# Recognition of SinR by a nanobody

The target was the HTH-type transcriptional regulator SinR from Alphaproteobacteria: MGWGSVRFSNCALNLSVNRIDVQCQAGTNLKKFREERGFSQEAFADLCGLHRTYISGIERGVRNPTVLIVEKIAKALKISAAELLQEIKASSKYE

The starting nanobody, numbered sequentially along its chain, was: EVQLLESGGGEVQPGGSLRLSCAASGFTFSDRPMSWYRQAPGKQREWVSTITSSGLTYYAESVKGRFTISRDNAKNTLYLQMSSLRAEDTAVYYCATAPRGTSSPFSSDGFYWGQGTLVTVKP

Predicted complex (target, then binder):
């Protein structure tokens, strides 16, 4: 039921209530891959040629990146776009 | 205690080469990504290069093709081979690594840093 219809942008809360949102999945995966490589958001934004606030927004699930931006980020991480969009398995008990 | 100690800085002529080293202790070096940063006089500290625990390398556009990052996990040592040096490469170079955890700092201010080693490229 669409009271307000506002998408929850907090990816940790969405995973906590066992809801899967592709923007949350991409943002959580981006954060994981960026952190594994030791980048701050600022350094990673520089690597991608994007603004830090845009990277932050993607990670928090509040921005909907285009397919071209997804590919750009995936190339910067040296992974496939598919890996960036993959379903999150680490904390899910339900699925 | 995490400790990072840079060495290998000095003065060089334009077009010259230097190899920087960073001795690491107080953590499991082989599991951590490692980075080089630099700070020129009067400027903000800027990211230079990163190498992951698996050996993937990344470079700022300004140094791509001229600098090579590497690591020796047996010696807990990070390296930066710098070649084709230019006056704008003059800076204090810092070895850095992010804290462990489920989230990284939004900026590098929360990283562990060495004391730095000065590289001067003579005009």
């Amino acid at each position: 039921m669409g009271w307000g219809s506002v998408r929850f942008s907090n990816c940790a809360l969405n995973l906590s209530v066992n809801r899967i949102d592709v923007q949350c999945q991409a943002g959580t995966n981006l954060k994981k891959f960026r952190e594994e490589r030791g980048f701050s958001q600022e350094a990673f934004a520089d690597l991608c040629g994007l603004h830090r606030t845009y990277i932050s927004g993607i990670e928090r699930g509040v921005r909907n990146p285009t397919v071209l931006i997804v590919e750009k980020i995936a190339k910067a991480l040296k992974i496939s776009a598919a890996e960036l969009l993959q379903e999150i398995k680490a904390s899910s008990k339900y699925e | 205690e995490v400790q990072l100690l840079e060495s290998g800085g000095g003065e060089v002529q334009p077009g010259g080469s230097l190899r920087l080293s960073c001795a690491a202790s107080g953590f499991t070096f082989s599991d951590r990504p490692m980075s080089w940063y630099r700070q020129a006089p009067g400027k903000q500290r800027e990211w230079v290069s990163t190498i992951t625990s698996s050996g993937l390398t990344y470079y700022a556009e300004s140094v791509k093709g001229r600098f090579t990052i590497s690591r020796d996990n047996a010696k807990n040592t990070l390296y930066l081979q710098m070649s084709s040096l230019r006056a704008e490469d003059t800076a204090v170079y810092y070895c850095a690594t992010a804290p462990r955890g489920t989230s990284s700092p939004f900026s590098s201010d929360g990283f562990y840093w060495g004391q730095g080693t000065l590289v001067t490229v003579k005009p």

All structures and binding effects described here came from computed predictions, and none was measured.

## The binder's CDR2 and its neighbours

The first mutant changed Thr52 to Tyr, and the predicted consequence for complex formation was a large loss. This CDR2 threonine had rested against the target's Arg37, and with tyrosine in its place no reliable binding mode emerged. The ring may have been too large for the space. The starting design remained the incumbent, the best design so far and the parent of the next mutant.

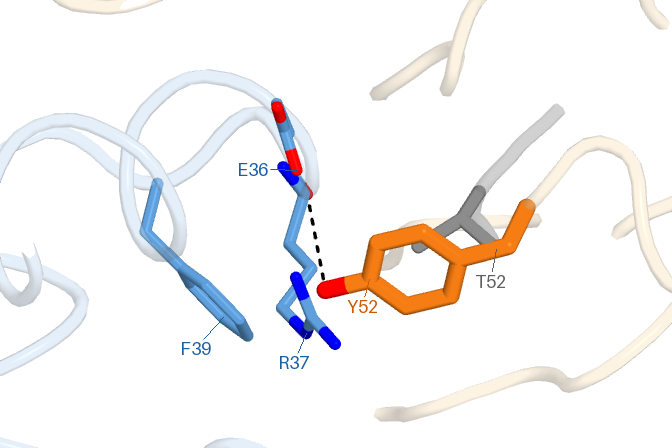
Thr52 to Tyr, with the old side chain gray, the new one orange, and target residues Glu36, Arg37 and Phe39 blue. Only one of the repeated predictions is pictured each time, with dashes for its possible hydrogen bonds; the text goes by what most predictions agree on, which may be fewer bonds.

Changing Ser35 to Phe, Tyr58 to Ser and Ser107 to Asn made predicted binding much weaker. Both serines had only grazed the target, whereas Tyr58 had lain against target residues Arg37, Phe39, Leu47 and Lys78 and hydrogen-bonded to Arg37 and the Leu77 backbone. The mutant could not be placed with confidence. Loss of the ring was a plausible cause, though not an isolated one.

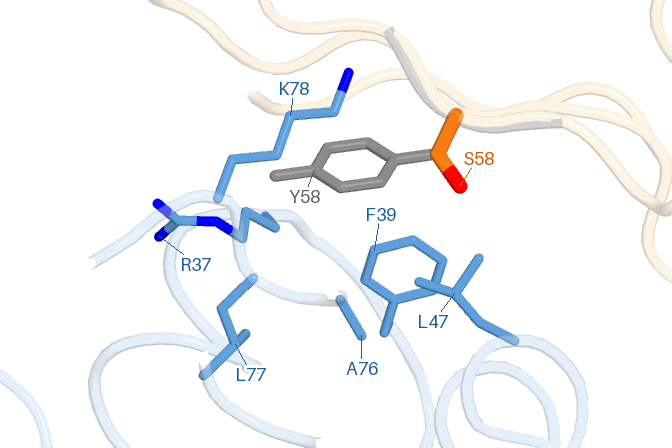
Tyr58 to Ser, overlaid on the earlier pose, with target Arg37, Phe39, Leu47 and Lys78.

## The binder's CDR3 loop

With Pro105 to Thr and Phe111 to Thr, computed affinity sank far below the incumbent's. Pro105 had brushed the target's Ser40 and Gln41, and Phe111 had pressed against that same serine. No dependable model of the new complex was obtained, and this mutant alone could not apportion the damage.

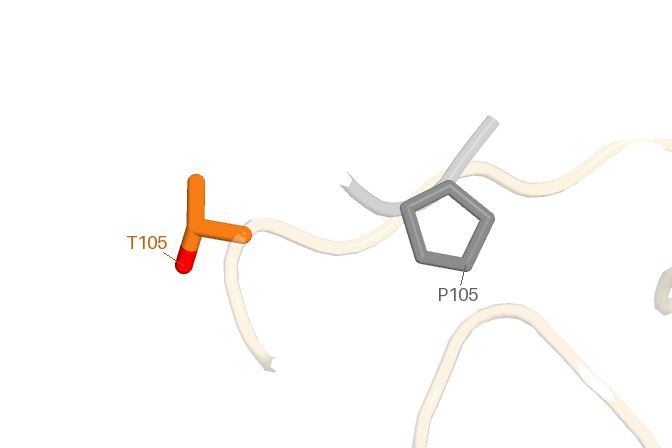
Pro105 to Thr, overlaid on the earlier pose, with no target residue near enough to draw.

Pro105 to Ser brought a predicted gain in complex formation. Where proline had made only glancing contact, serine formed a main-chain hydrogen bond with the backbone of the target's Gln41. Proline lacks an amide hydrogen and restricts backbone rotation, so its removal may have let the loop settle more favorably. This mutant became the incumbent.

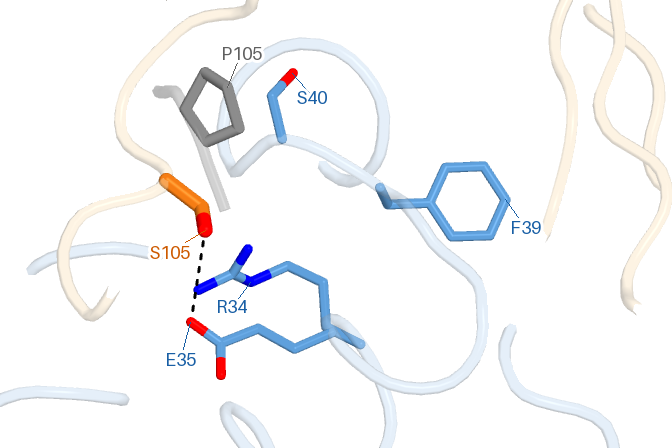
Pro105 to Ser beside target Arg34, Glu35, Phe39 and Ser40.

Together, Thr50 to Val, Ser105 to Tyr and Ser107 to Leu made modelled binding weaker. Val50 preserved the contact with target Phe39, and Leu107 turned a faint contact with target Glu42 into a close one. Tyr105 gave up the bond to target Gln41 for a backbone hydrogen bond with target Arg34 and contact with neighbouring Glu35. The new contacts apparently did not repay what had been disturbed.

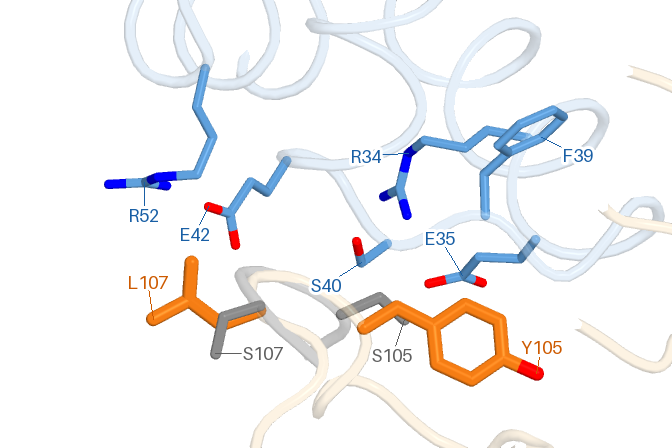
Ser105 to Tyr and Ser107 to Leu, with target Arg34, Glu35, Glu42 and Arg52.

When Phe111 to Thr was made alone, expected affinity fell far below the incumbent's. The ring had covered the target's Ser40, and without it the binder found no convincing position. A small polar residue presumably could not replace that surface, or perhaps the ring's support of CDR3. This change could therefore have accounted for the earlier loss alongside Pro105 to Thr.

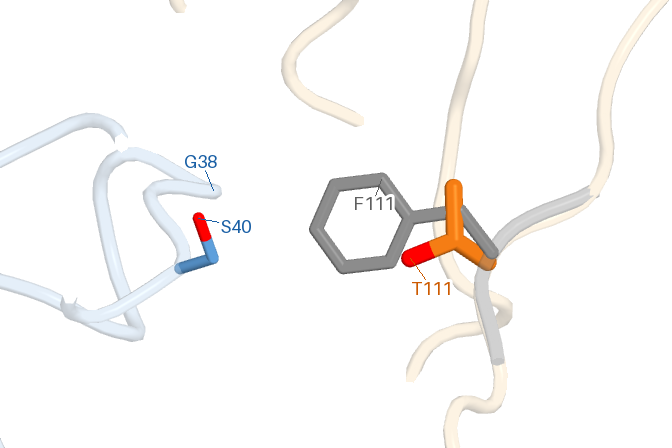
Phe111 to Thr, overlaid on the earlier pose, with target Gly38 and Ser40.

The predicted consequence of Ala98 to Lys with Phe106 to Arg was a loss of binding. Position 98 made no persistent contact in either form. In the incumbent, Phe106 had lain against target Arg52 and shared a backbone hydrogen bond with target Glu42. Arg106 kept neither contact, and the bond from Ser105 to target Gln41 also vanished. Repulsion between the arginines was one possible cause, though the lysine could also have contributed.

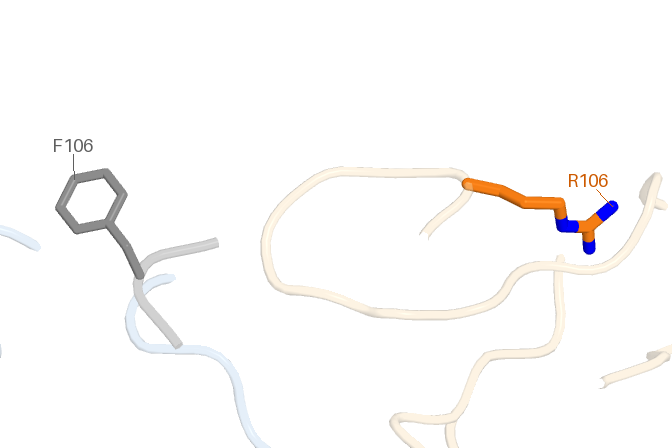
Phe106 to Arg, with the old binder overlaid on the new pose and no target residue near enough to draw.

## The surface around the target's Arg37 and Phe39

Thr50 to Gln, Tyr58 to Ala and Thr102 to Ser jointly made predicted binding much weaker. Thr50 had contacted target Phe39, and Thr102 had skimmed target Glu35. Tyr58 had spanned the target's Arg37, Phe39, Leu47, Leu77 and Lys78, a patch that a methyl group could hardly cover. The complex was too uncertain to interpret, and crowding by the longer Gln50 was also possible.

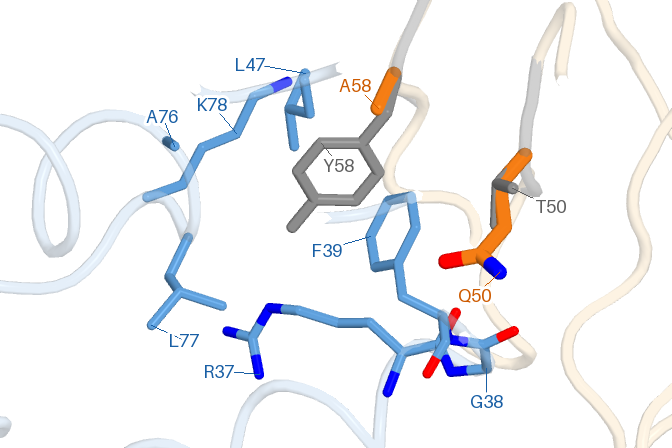
Tyr58 to Ala and Thr50 to Gln, overlaid on the earlier pose, with target Arg37, Phe39, Leu47 and Lys78.

The Thr50 to Tyr mutant's computed affinity dropped far below the incumbent's. Threonine had fitted against the target's Phe39, as had the similarly sized valine, but tyrosine yielded no trustworthy arrangement of the two proteins. The position seemed to have room only for a compact side chain.

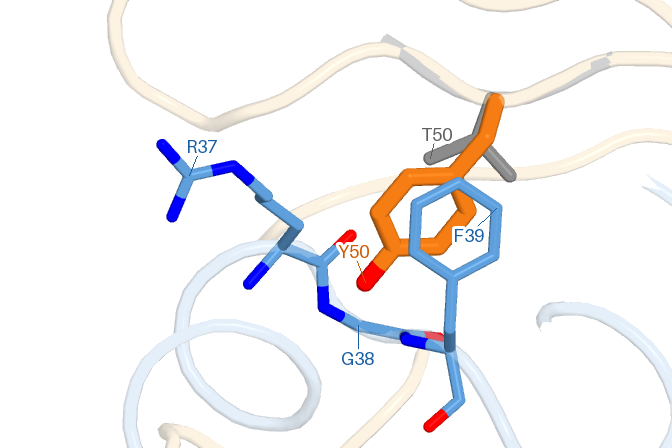
Thr50 to Tyr, overlaid on the earlier pose, with target Arg37, Gly38 and Phe39.

Pro33 to Ala with Tyr59 to Ile produced a large predicted loss in complex formation. Pro33, in CDR1, had sat against the target's Arg37 and Gly38, while Tyr59 had scarcely reached target Leu47. The mutant's contacts could not be established. Its closer fit made the proline the likelier source of the loss, without excluding the tyrosine.

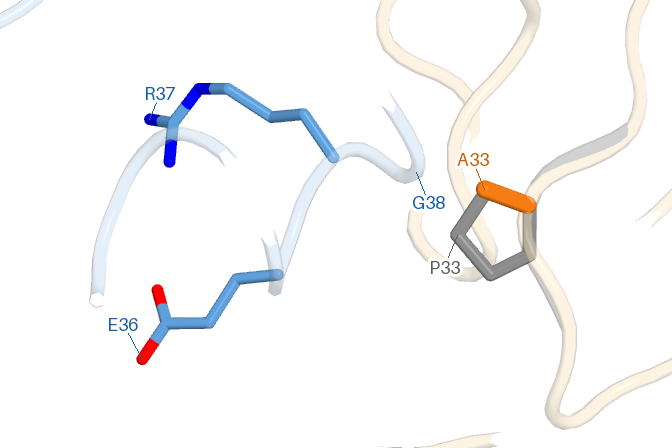
Pro33 to Ala, overlaid on the earlier pose, with target Glu36, Arg37 and Gly38.

Changing Tyr58 to Val and Tyr59 to Lys greatly weakened modelled binding. The pair removed the broad contact at 58 and altered the marginal one between 59 and target Leu47, leaving no well-defined complex. Valine, although hydrophobic, was probably too short to bridge the target's Phe39 and nearby leucines. The effect of the added charge could not be separated.

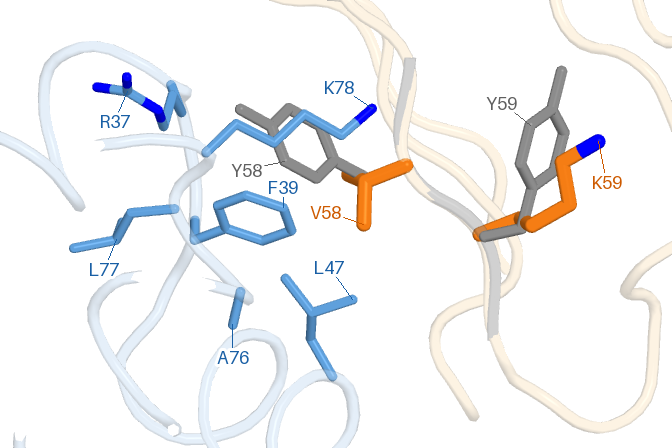
Tyr58 to Val and Tyr59 to Lys, overlaid on the earlier pose, with target Phe39, Leu47 and Leu77.

With Pro33 to Gln alone, predicted affinity sank far below the incumbent's. The fit against target Arg37 and Gly38 gave way to an unresolved binding mode. Glycine lets a partner approach the main chain closely, and the compact, rigid proline probably suited that surface better than a flexible amide did.

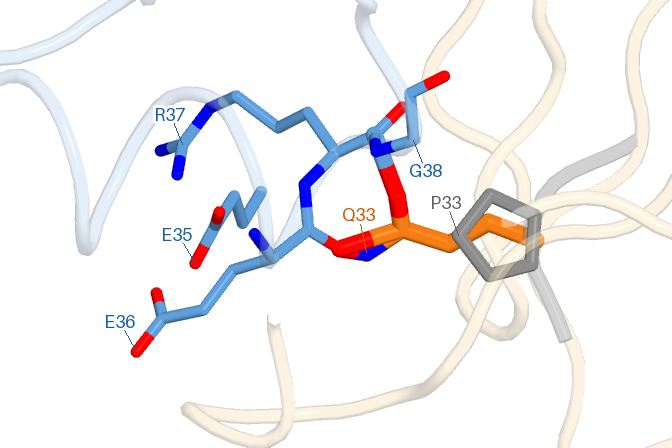
Pro33 to Gln beside target Glu35, Glu36, Arg37 and Gly38.

For Tyr58 to Lys with Ser103 to Glu, the computed consequence was a large loss of binding. Ser103 had only lightly touched the target's Lys31 and Glu35. Although no secure placement was found, both changes risked repulsion: the lysine replaced a ring lying against target Arg37 and Lys78, and the glutamate was introduced near target Glu35.

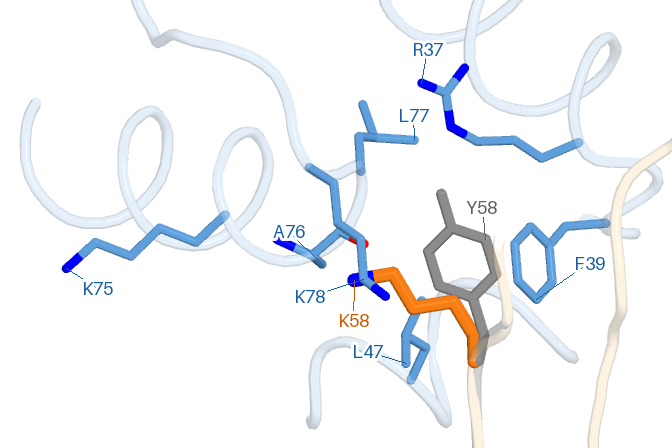
Tyr58 to Lys, overlaid on the earlier pose, with target Arg37, Phe39, Leu47 and Lys78.

## CDR3 beside the target's Glu35 and Arg52

Thr102 to Tyr made predicted binding essentially no different, and the incumbent was retained. Old and new side chains alike merely brushed the target's Glu35, suggesting a peripheral position where bulk was tolerated but unrewarded.

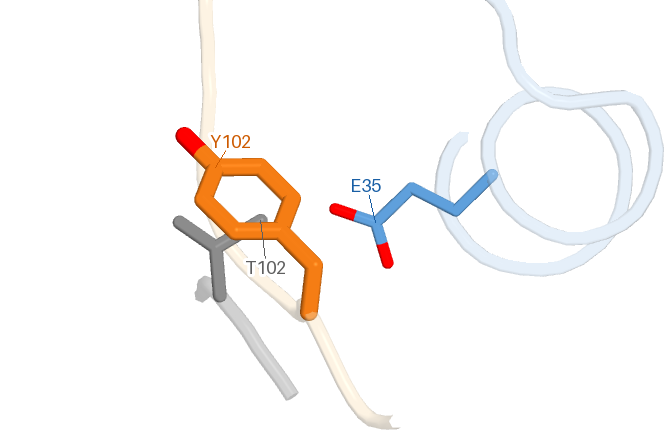
Thr102 to Tyr beside target Glu35.

The Phe106 to Leu mutant's expected affinity stayed about level with the incumbent's, and the change was not kept. Leucine made only faint contact with target Ser40, Gln41, Glu42 and Arg52, and the backbone bonds from binder positions 105 and 106 were lost. The contacts did not explain this tolerance, which cautioned against attributing earlier outcomes to those bonds alone.

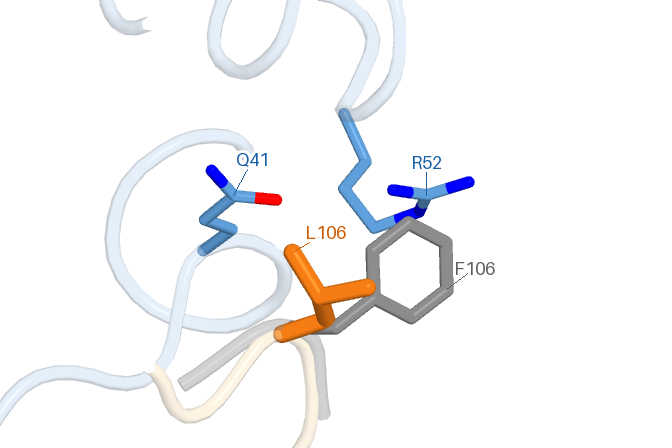
Phe106 to Leu beside target Gln41 and Arg52.

## The CDR2 and CDR3 contacts together

Tyr58 to Phe with Phe106 to Glu gave a predicted gain in complex formation, and both changes were carried forward. Phe58 lost the tyrosine's hydrogen bonds but covered the same target patch, implying that the ring mattered more than the hydroxyl. Glu106 retained the backbone bond with target Glu42 and the contact with target Arg52, whose charge it may have complemented. Neither change could be credited separately.

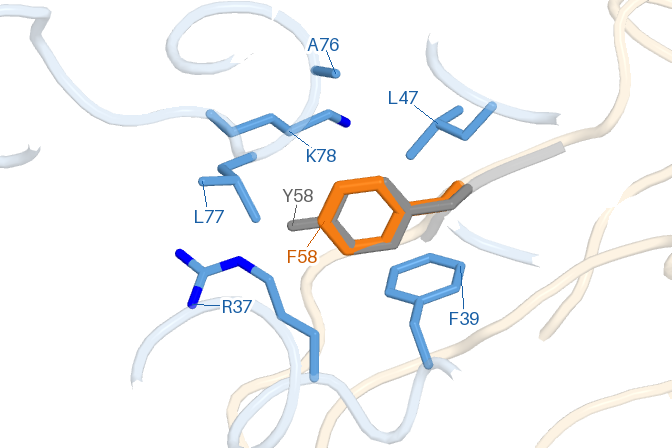
Tyr58 to Phe among target Arg37, Phe39, Leu47, Leu77 and Lys78.

Phe58 to Ile and Ser107 to Gln made modelled binding much weaker than the new incumbent's. Ser107 had lain at the fringe of target Ser40 and Glu42, whereas Phe58 had been extensively engaged. No credible complex was obtained. Like the valine mutant, this one suggested that a branched aliphatic group could not substitute for a flat ring, although each carried a second change.

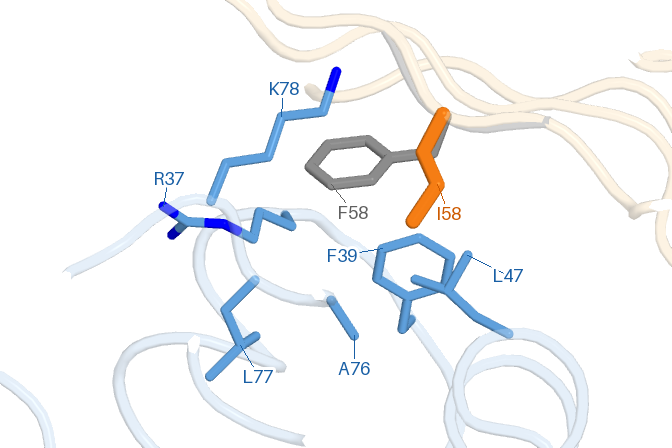
Phe58 to Ile, overlaid on the earlier pose, with target Arg37, Phe39, Leu47 and Leu77.

With Phe58 to Asn, Ser105 to Lys and Phe111 to Ile, computed affinity fell far below the incumbent's. The changes removed the rings facing target Phe39 and Ser40 and replaced the serine bonded to target Gln41. The binder's position became uncertain, and any of the three could have contributed.

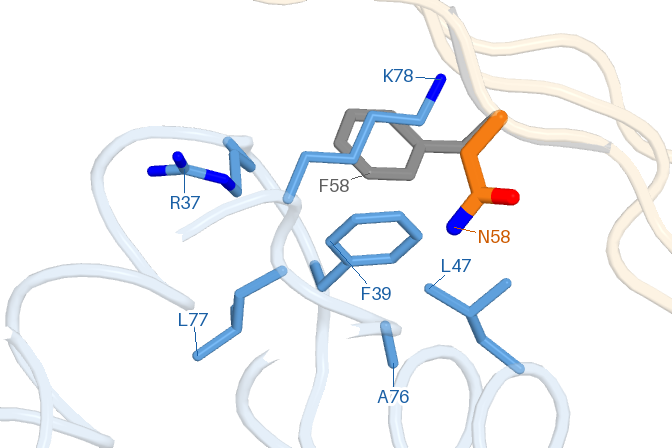
Phe58 to Asn, overlaid on the earlier pose, with target Arg37, Phe39, Leu47 and Lys78.

The predicted consequence of Thr102 to Arg, Ser104 to Phe and Glu106 to Ser was a gain in binding, and this mutant became the incumbent. Position 102 had no lasting contact before or after. Phe104 kept the backbone hydrogen bond to target Glu35, added one to target Arg34, and spread over the target's Glu35, Gly38, Phe39 and Ser40. Ser106 still hydrogen-bonded to target Glu42, but the main-chain pairing and the contact with target Arg52 were gone. Elsewhere, the binder's Ala98 closed onto target Gly38 and its Ser105 onto target Gln41. Broader packing plausibly explained the gain, though no change was tested alone.

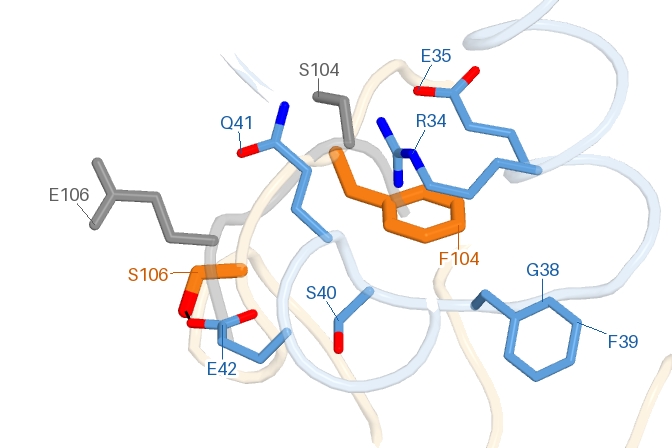
Ser104 to Phe and Glu106 to Ser, with target Arg34, Glu35 and Gly38 through Glu42.

## The interface as a whole

This last mutant was the best overall, with predicted binding far stronger than at the start. Its net changes were Tyr58 to Phe, Thr102 to Arg, Ser104 to Phe, Pro105 to Ser and Phe106 to Ser.

Its sequence was: EVQLLESGGGEVQPGGSLRLSCAASGFTFSDRPMSWYRQAPGKQREWVSTITSSGLTFYAESVKGRFTISRDNAKNTLYLQMSSLRAEDTAVYYCATAPRGRSFSSSSDGFYWGQGTLVTVKP

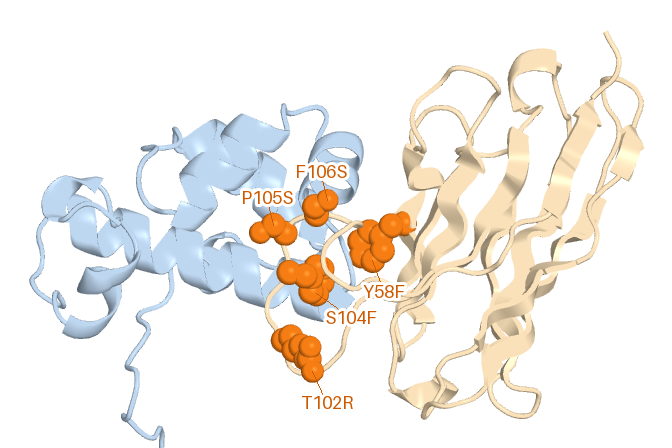
The whole final complex, with the target pale blue, the binder pale orange, and side chains differing from the start as orange spheres.

The predictions favored a binder that enclosed the target's Gly38 to Ser40 loop and engaged the flanking helices. On one side, they preferred an aromatic ring at binder position 58, with no need for a hydroxyl, against target Arg37, Phe39, Leu47, Leu77 and Lys78. Compact binder residues, Pro33, Thr50 and Thr52, completed that fit. The binder's framework Trp47 met target Phe39, Ala43 and Leu47, and its Thr57 made a backbone hydrogen bond with target Lys78, though neither was varied.

In CDR3, the predictions favored keeping Phe111 over target Ser40 and having serine rather than proline at 105. The best combination added phenylalanine at 104 and a small hydrogen-bonding residue at 106, while position 102 appeared permissive. The changes to avoid were bulky rings at 50 or 52, replacement of Pro33 and loss of the ring at 111. On the evidence of combined changes only, the predictions also disfavored non-aromatic residues at 58 and a positive charge facing the target's Arg52.